# Minibinder mutations against a CBF/NF-Y/archaeal histone domain

The target is Transcription factor CBF/NF-Y/archaeal histone domain-containing protein, from Chlorarachniophyceae.

Target sequence: MAANPSSVVETPKSSEEFLKENLELPIATVSRIIKNALPNNTQVAKDVKSLFSKAAGIFIIYLSTHANEICQERKKSTISAQDVLAAVKEIEMEDFLPSLEKYLEEFRNSNTKKRNKAKQPSPSPPGSSSKKQKTS

Starting binder: SIIKLIIKIFKRLAILLAKENGGDAEEVKKEVDELEKRAEETDDPAELLKIAEEMAKILLKVA

This is the structural model for those sequences.
């Protein structure tokens, strides 16, 4: 995990712009994705991998920005997987939803820390005074 | 194939960013629509990779 050391805290309000300028997927991750997307004997130049790394970073920031807007419209403080899936539909990428849902299931089976999946606090008892849309 | 998925993602993102960043969104849309049409007409991995690269270049230009 090559995240910035947390000794200097960036403000949450500028995190979208900060991430936009500083988010690149690691080259190793990009190389693995490209390998899976192409036959074994396809060669990919290093500058192409770098290009894809930057492009993927921009996509993640863009999607997260929309998911956050949906989260706020729903009066929540934590982005959920449902907010991310709704954002995918909002940006007209709903063709990807079946694949994303399959991947989310696999991620939950092996590890839940992939996409800022909102932690699942245990549902509070019904009748808490806050607006809780805890439908199953 | 995953590469065609990547091509679609880059295309849609390039169009969205061109509109939001005040670029020539109509020209960008024309370019990426042509690229995706070419991607739909082939299953050649080398050609698909080239199209994905071209799409990513447009995306980074408008970002």
């Amino acid at each position: 995990m090559a995240a910035n050391p947390s000794s200097v805290v960036e403000t949450p309000k500028s995190s979208e712009e900060f991430l936009k300028e500083n988010l690149e997927l690691p080259i190793a991750t990009v190389s693995r994705i490209i390998k899976n997307a192409l036959p074994n004997n396809t060669q990919v130049a290093k500058d192409v991998k770098s290009l894809f790394s930057k492009a993927a970073g921009i996509f993640i920031i863009y999607l997260s920005t929309h998911a956050n807007e949906i989260c706020q419209e729903r009066k929540k403080s934590t982005i959920s997987a449902q907010d991310v899936l709704a954002a995918v539909k909002e940006i007209e990428m709903e063709d990807f939803l079946p694949s994303l849902e399959k991947y989310l299931e696999e991620f939950r089976n092996s590890n839940t820390k992939k996409r800022n999946k909102a932690k699942q606090p245990s549902p509070s008892p019904p009748g808490s005074s806050s607006k809780k849309q805890k439908t199953s | 194939s995953i590469i065609k998925l990547i091509i679609k993602i880059f295309k849609r993102l390039a169009i969205l960013l061109a509109k939001e960043n005040g670029g020539d969104a109509e020209e960008v849309k024309k370019e990426v629509d042509e690229l995706e049409k070419r991607a739909e007409e082939t299953d050649d991995p080398a050609e698909l990779l080239k199209i994905a690269e071209e799409m990513a270049k447009i995306l980074l230009k408008v970002a």

All structures and binding outcomes here are computed, not measured.

## Round 1: p.Ile3Met and p.Leu5Met

The p.Ile3Met and p.Leu5Met mutations boost predicted affinity and are carried forward. In binder helix 1, Ile3 touches only target Leu38, whereas the longer, flexible Met3 also reaches Ala37 and Phe52. Binder position 5 keeps target Phe96, while binder Ala56 loses target Phe52. Met3's reach may explain the gain, but neither mutation is tested alone.

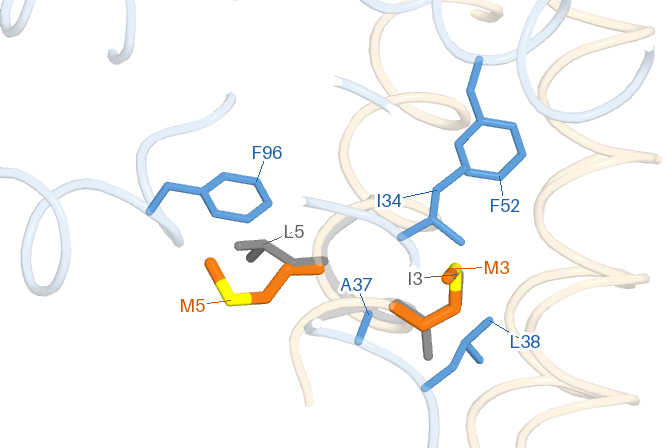
p.Ile3Met and p.Leu5Met, with old side chains gray, new ones orange, and target residues including Ala37, Leu38, Phe52 and Phe96 blue. In every panel, a dashed line is a polar contact in that particular model; a bond that most other predictions lack is treated as absent in the text.

## Round 2: p.Lys57Trp and p.Ala63Trp

Here's the takeaway for p.Lys57Trp with p.Ala63Trp: predicted binding holds steady, and neither is kept. Binder position 57 still meets target Leu51, and the terminal Trp63 rests on target Lys20, Ile58 and Ile61, where alanine makes little contact. Contacts lost at binder positions 2 and 3 may offset this.

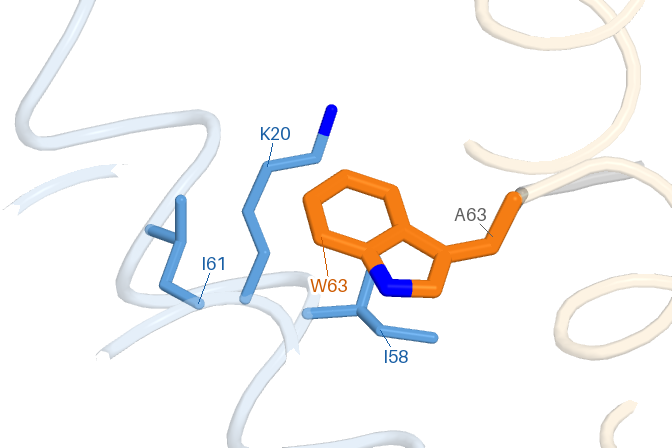
p.Ala63Trp beside target Lys20, Ile58 and Ile61.

## Round 3: p.Ile2Tyr

Carrying p.Ile2Tyr, the binder forms a modelled interaction that about matches that of the running best. Isoleucine touches target Asn36 and Ala37, while the larger ring finds only Ala37. Ile2 stays.

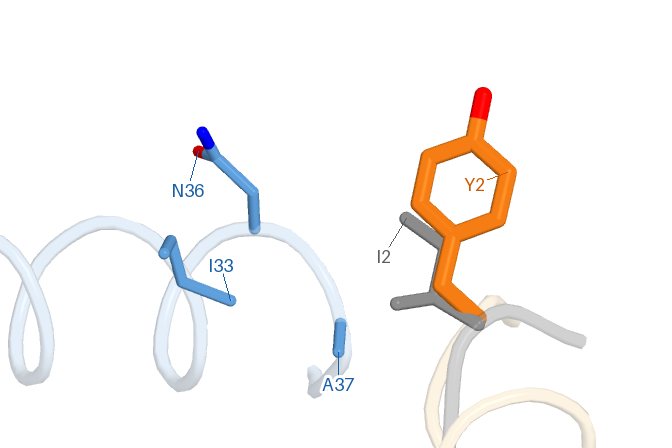
p.Ile2Tyr with target Ile33, Asn36 and Ala37.

## Round 4: p.Leu60Asp

The p.Leu60Asp mutation compromises predicted affinity and is dropped. In binder helix 3, Leu60 lies against target Leu51 and Lys54. Aspartate adds a salt bridge to Lys54, but both it and binder Glu53 lose target Leu51. The ion pair probably cannot repay the cost of placing a charge beside nonpolar surface.

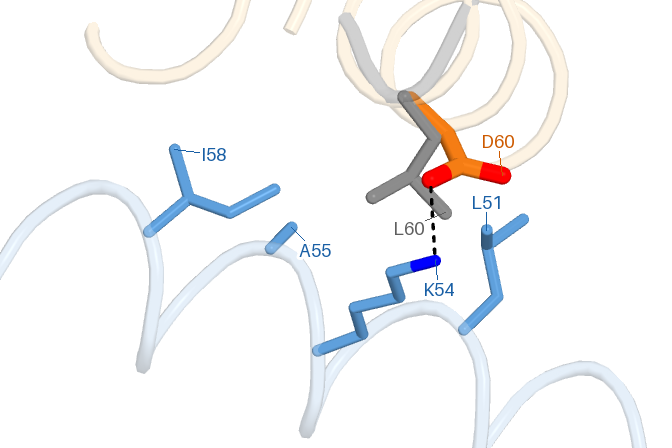
p.Leu60Asp with target Leu51, Lys54, Ala55 and Ile58.

## Round 5: p.Phe10Tyr and p.Leu59Ile

With p.Phe10Tyr and p.Leu59Ile, predicted binding deteriorates sharply, and both are dropped. Binder position 10 retains target Phe52 and Ala55, position 59 adds target Ile58 to Ala55, and binder Ile2 loses target Asn36. These shifts hardly explain the fall. Burying tyrosine's hydroxyl could be costly, but that mutation is not isolated.

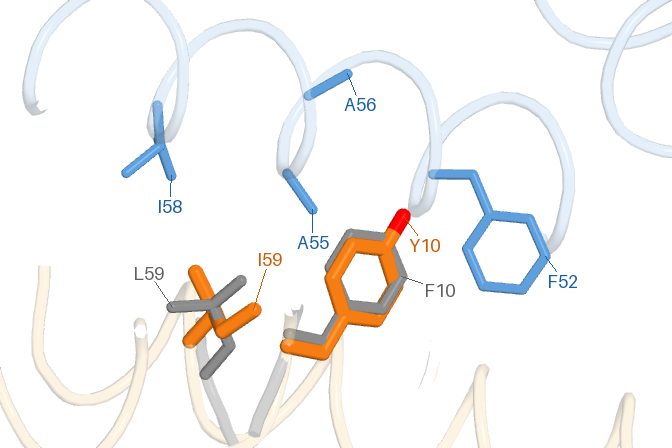
p.Phe10Tyr and p.Leu59Ile near target Phe52, Ala55 and Ile58.

## Round 6: p.Leu16Asn

Carrying p.Leu16Asn, the binder is predicted to bind more strongly than the running best, which it replaces. Leu16, in helix 1, touches target Tyr62 and Ile91. Asparagine keeps the former and hydrogen-bonds to the backbone of the latter, although binder Met3 loses target Ala37 and Phe52. A smaller, less greasy residue may suit this spot beside accessible target backbone.

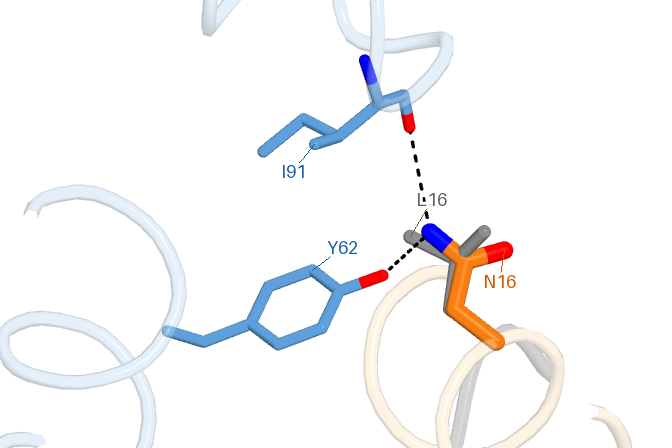
p.Leu16Asn beside target Tyr62 and Ile91.

## Round 7: p.Arg12Gln, p.Lys29Arg, p.Ala46Gln and p.Ala56Ile

Together, p.Arg12Gln, p.Lys29Arg, p.Ala46Gln and p.Ala56Ile boost computed affinity, and all join the running best. Binder position 12 trades a salt bridge with target Glu92 for a hydrogen bond, still touching target Met93. Gln46 hydrogen-bonds to the backbone of target Gln43, where alanine has no lasting contact. Neither residue at binder position 29 steadily engages the target.

Binder Ala56 reaches only target Leu51, while isoleucine also covers Phe52 and Ala55, plausibly filling a nonpolar gap. Binder Met3 regains target Ala37 and Phe52, and binder Leu60 loses target Leu51 and Ile58. No single mutation can take the credit.

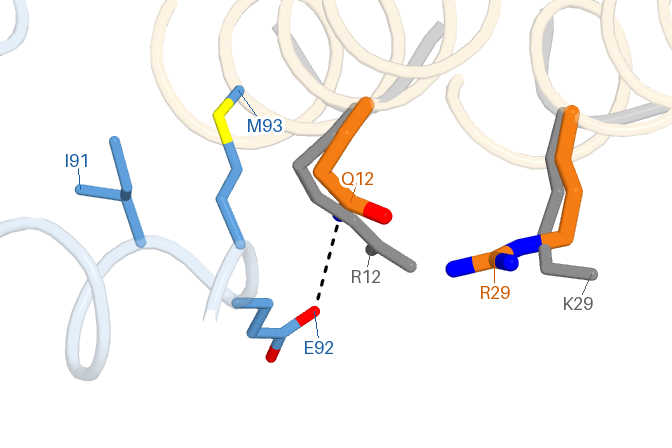
p.Arg12Gln and p.Lys29Arg, shown with target Ile91, Glu92 and Met93.

## Round 8: p.Glu20Asp

The takeaway for p.Glu20Asp is that predicted binding holds steady, so Glu20 stays. The shorter acid keeps the hydrogen bond to target Tyr62 but no longer lies against it, and binder Lys19 gains a salt bridge to target Glu92. The extra length appears dispensable.

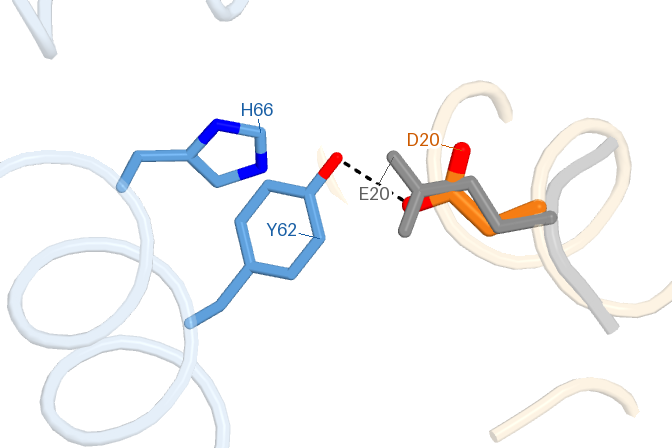
p.Glu20Asp with target Tyr62 and His66.

## Round 9: p.Met5Leu, p.Lys8Asn, p.Asn21Arg and p.Gln46Trp

Carrying p.Met5Leu, p.Lys8Asn, p.Asn21Arg and p.Gln46Trp, the binder has a far weaker predicted interaction than the running best and is discarded. Beforehand, binder Met5 touches target Phe96, Lys8 pairs with target Asp95, Gln46 bonds to target Gln43, and Asn21 has no stable partner. The variant cannot be placed reliably on the target, so blaming the loss of those polar links is conjecture.

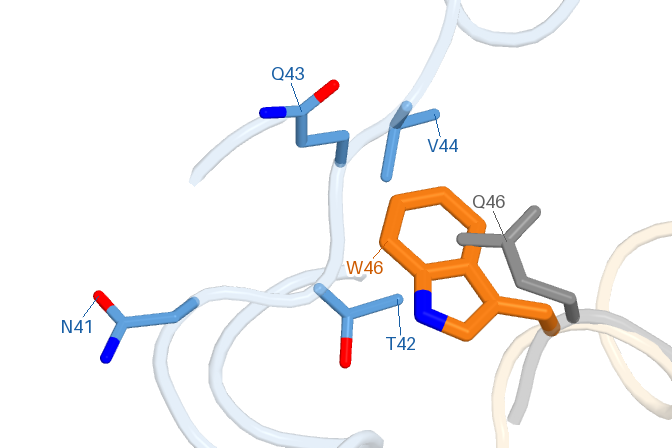
p.Gln46Trp laid onto the earlier design's pose, near target Thr42, Gln43 and Val44.

## Round 10: p.Ile2Met and p.Glu34Ala

The p.Ile2Met and p.Glu34Ala mutations spare predicted affinity but are not kept. Either residue at binder position 2 touches target Ala37, and position 34, in helix 2, makes no persistent target contact before or after.

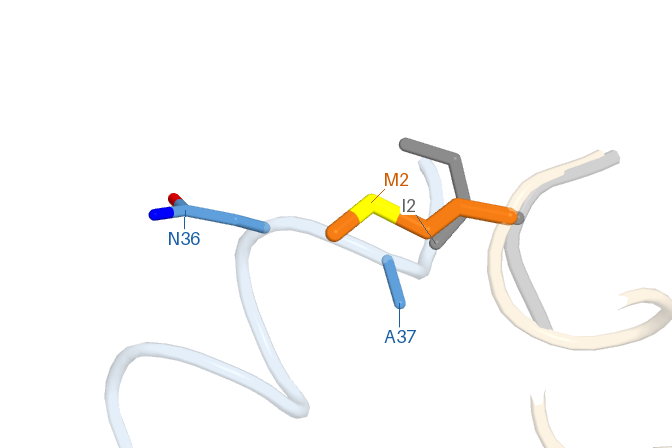
p.Ile2Met beside target Asn36 and Ala37.

## Round 11: p.Met5Ala and p.Glu53Asp

For p.Met5Ala with p.Glu53Asp, modelled binding holds steady, leaving the running best unchanged. Binder Ala5 still reaches target Phe96, while Asp53 only grazes target Val48 and Leu51, loosening glutamate's contact with Leu51. Binder Lys19 pairs with target Glu92. Neither long side chain seems essential.

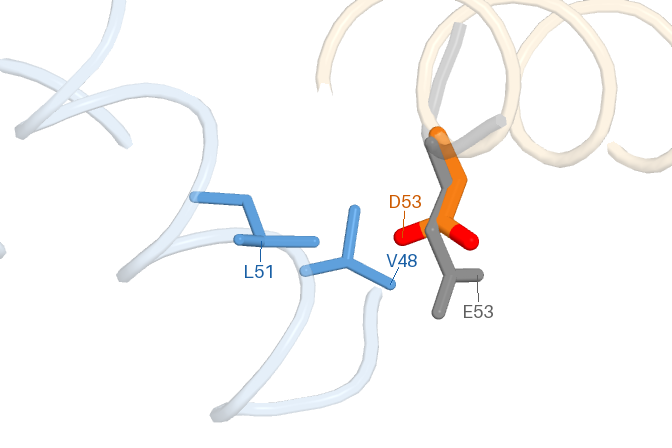
p.Glu53Asp with target Val48 and Leu51.

## Round 12: p.Ile2Pro, p.Ile9Pro, p.Gln12Arg and p.Ile56Val

Carrying p.Ile2Pro, p.Ile9Pro, p.Gln12Arg and p.Ile56Val, the binder is expected to bind far more weakly than the running best and is dropped. Binder positions 2 and 56 keep their partners, and Arg12 restores the salt bridge to target Glu92. However, Pro9 loses target Phe59, Met3 loses target Ala37, and Asn16 loses its bond to target Ile91. Proline lacks a backbone amide hydrogen and may distort helix 1, though its effect is not isolated.

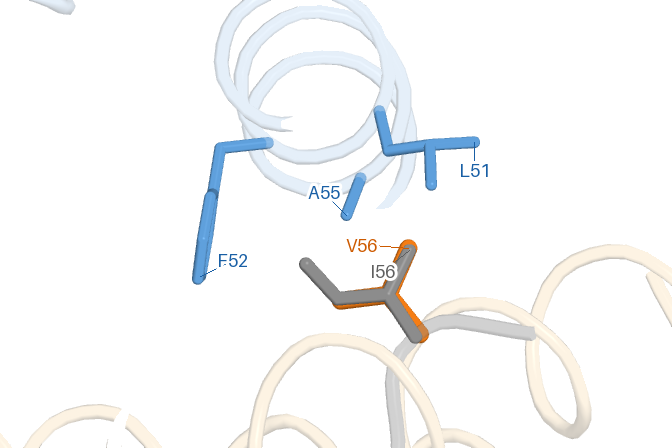
p.Ile56Val with target Leu51, Phe52 and Ala55.

## Round 13: p.Met5Glu, p.Lys8Tyr, p.Asn16His and p.Ile56Leu

The p.Met5Glu, p.Lys8Tyr, p.Asn16His and p.Ile56Leu mutations severely compromise predicted affinity and are discarded. Binder Glu5 nearly loses target Phe96, and Tyr8 touches that ring in place of lysine's salt bridge to target Asp95. His16 keeps the bond to target Ile91 and adds one to Glu92, which binder Gln12 loses. Leu56 gives up target Ala55. Several of these losses may contribute.

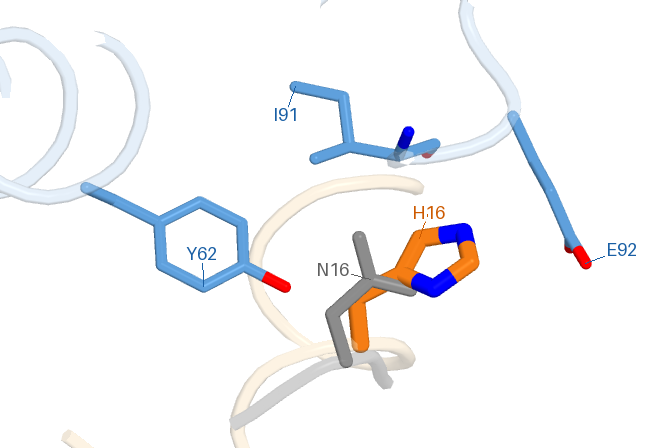
p.Asn16His with target Tyr62, Ile91 and Glu92.

## Round 14: p.Asn16Gly and p.Glu53Ser

Here's the takeaway for p.Asn16Gly with p.Glu53Ser: predicted binding holds steady, and neither is adopted. Binder Gly16 now only brushes target Tyr62, as Ser53 does target Leu51. Hydrogen bonds to target Ile91 and Glu92 disappear, while binder Glu20 bonds to target His66 and binder Leu59 and Ala63 meet target Ile58. Asn16's hydrogen bond therefore seems replaceable.

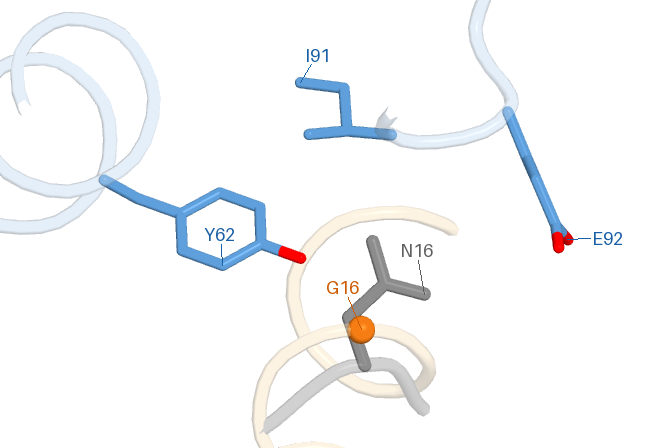
p.Asn16Gly with target Tyr62, Ile91 and Glu92.

## Round 15: p.Pro45Lys and p.Leu49Trp

Carrying p.Pro45Lys and p.Leu49Trp, the binder forms a much weaker computed interaction than the running best and is set aside. In helix 3, Lys45 retains target Pro39 but loses Thr42. Trp49 adds target Ile34 and Val48 to leucine's partners Leu38, Val44 and Phe52, while binder Met3 loses target Ala37. The bulky ring may crowd this patch, or proline's rigidity may matter.

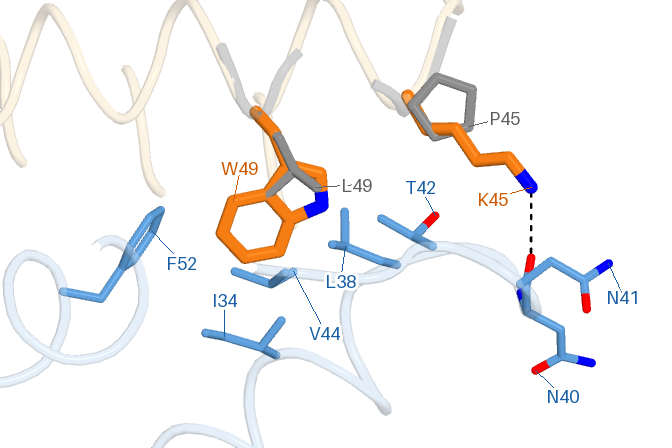
p.Leu49Trp and p.Pro45Lys near target Ile34, Leu38, Thr42, Val44 and Phe52.

## Round 16: p.Met5Gly and p.Lys8Arg

The p.Met5Gly and p.Lys8Arg mutations spare modelled affinity and are not kept. Both new residues merely skim target Phe96, and the salt bridge to target Asp95 disappears, suggesting that Met5 and Lys8 contribute little.

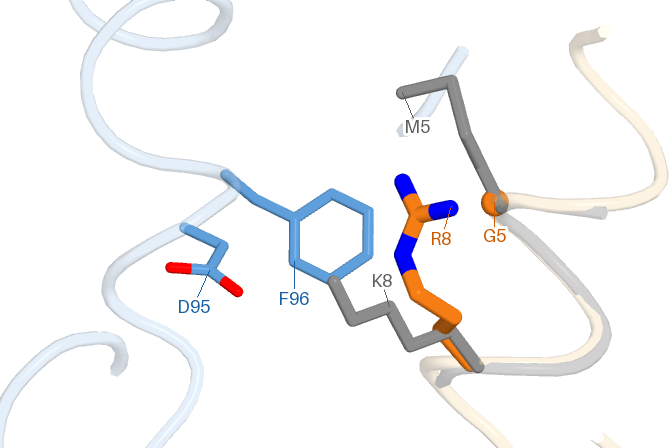
p.Lys8Arg and p.Met5Gly with target Asp95 and Phe96.

## Round 17: p.Leu13Lys and p.Glu20Gly

With p.Leu13Lys and p.Glu20Gly, predicted binding deteriorates greatly, and both are dropped. In the running best, Leu13 sits against target Phe59 and Tyr62, and Glu20 hydrogen-bonds to that tyrosine. The variant has no dependable binding geometry. A charge facing aromatic surface, the missing hydrogen bond or a helix loosened by glycine could each be responsible.

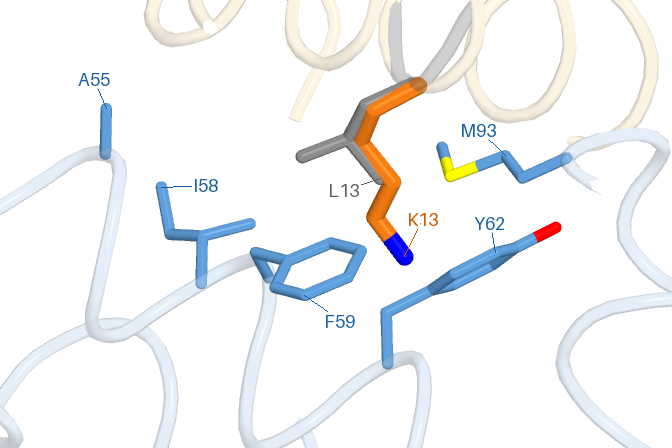
p.Leu13Lys laid onto the earlier design's pose, near target Ile58, Phe59, Tyr62 and Met93.

## Round 18: p.Ile9Leu and p.Glu20Asp

Carrying p.Ile9Leu and p.Glu20Asp, the binder roughly matches the running best in predicted affinity and does not replace it. Leu9, similarly sized and nonpolar, preserves isoleucine's contacts with target Phe59, Met93 and Phe96. Asp20 again keeps only the hydrogen bond to target Tyr62, and binder Lys19 pairs with target Glu92.

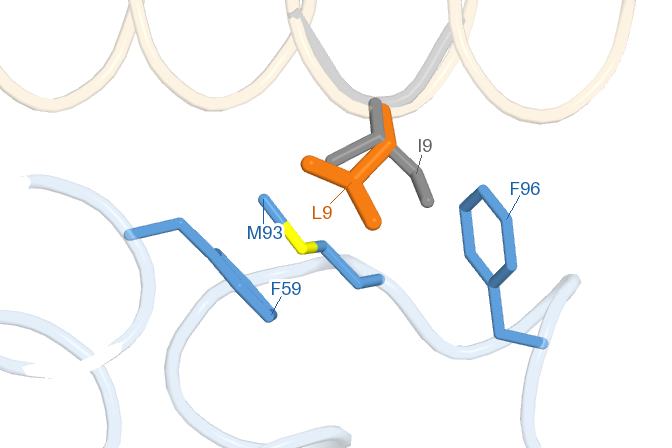
p.Ile9Leu with target Phe59, Met93 and Phe96.

## The mutations carried forward

The overall best comes from round 7 and is predicted to bind far better than the start, with a confidently modelled interface. It carries p.Ile3Met, p.Leu5Met, p.Arg12Gln, p.Leu16Asn, p.Lys29Arg, p.Ala46Gln and p.Ala56Ile.

Final binder: SIMKMIIKIFKQLAINLAKENGGDAEEVRKEVDELEKRAEETDDPQELLKIAEEMIKILLKVA

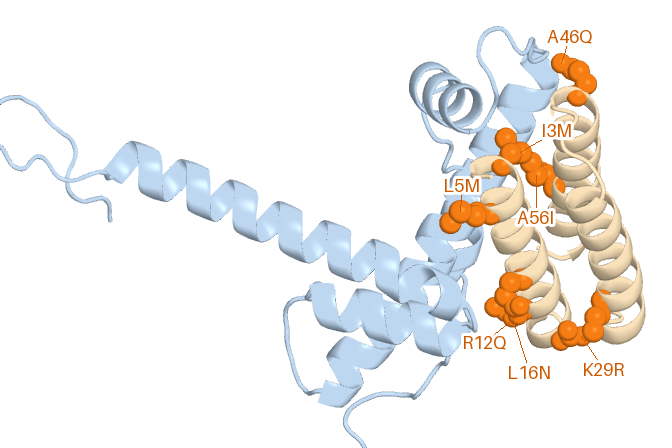
The final complex, with the target pale blue, the binder pale orange and side chains that differ from the start as orange spheres.

The predictions favor a nonpolar face across binder helices 1 and 3. Binder Met3, Phe10, Leu49 and Ile56 surround target Phe52, while Leu13 and isoleucine or leucine at position 9 cover target Phe59 and its neighbors. Around that core, the favored design has a small residue such as asparagine at 16, an acid at 20 for target Tyr62, and glutamines at 12 and 46 for target Glu92 and the Gln43 backbone. Binder positions 2, 5 and 53 tolerate varied side chains.

The predictions disfavor aspartate at binder position 60. On the evidence of combined mutations only, they also argue against proline at 9, tyrosine at 10, lysine at 13 or 45, and tryptophan at 46 or 49. Added contacts alone do not ensure better predicted binding.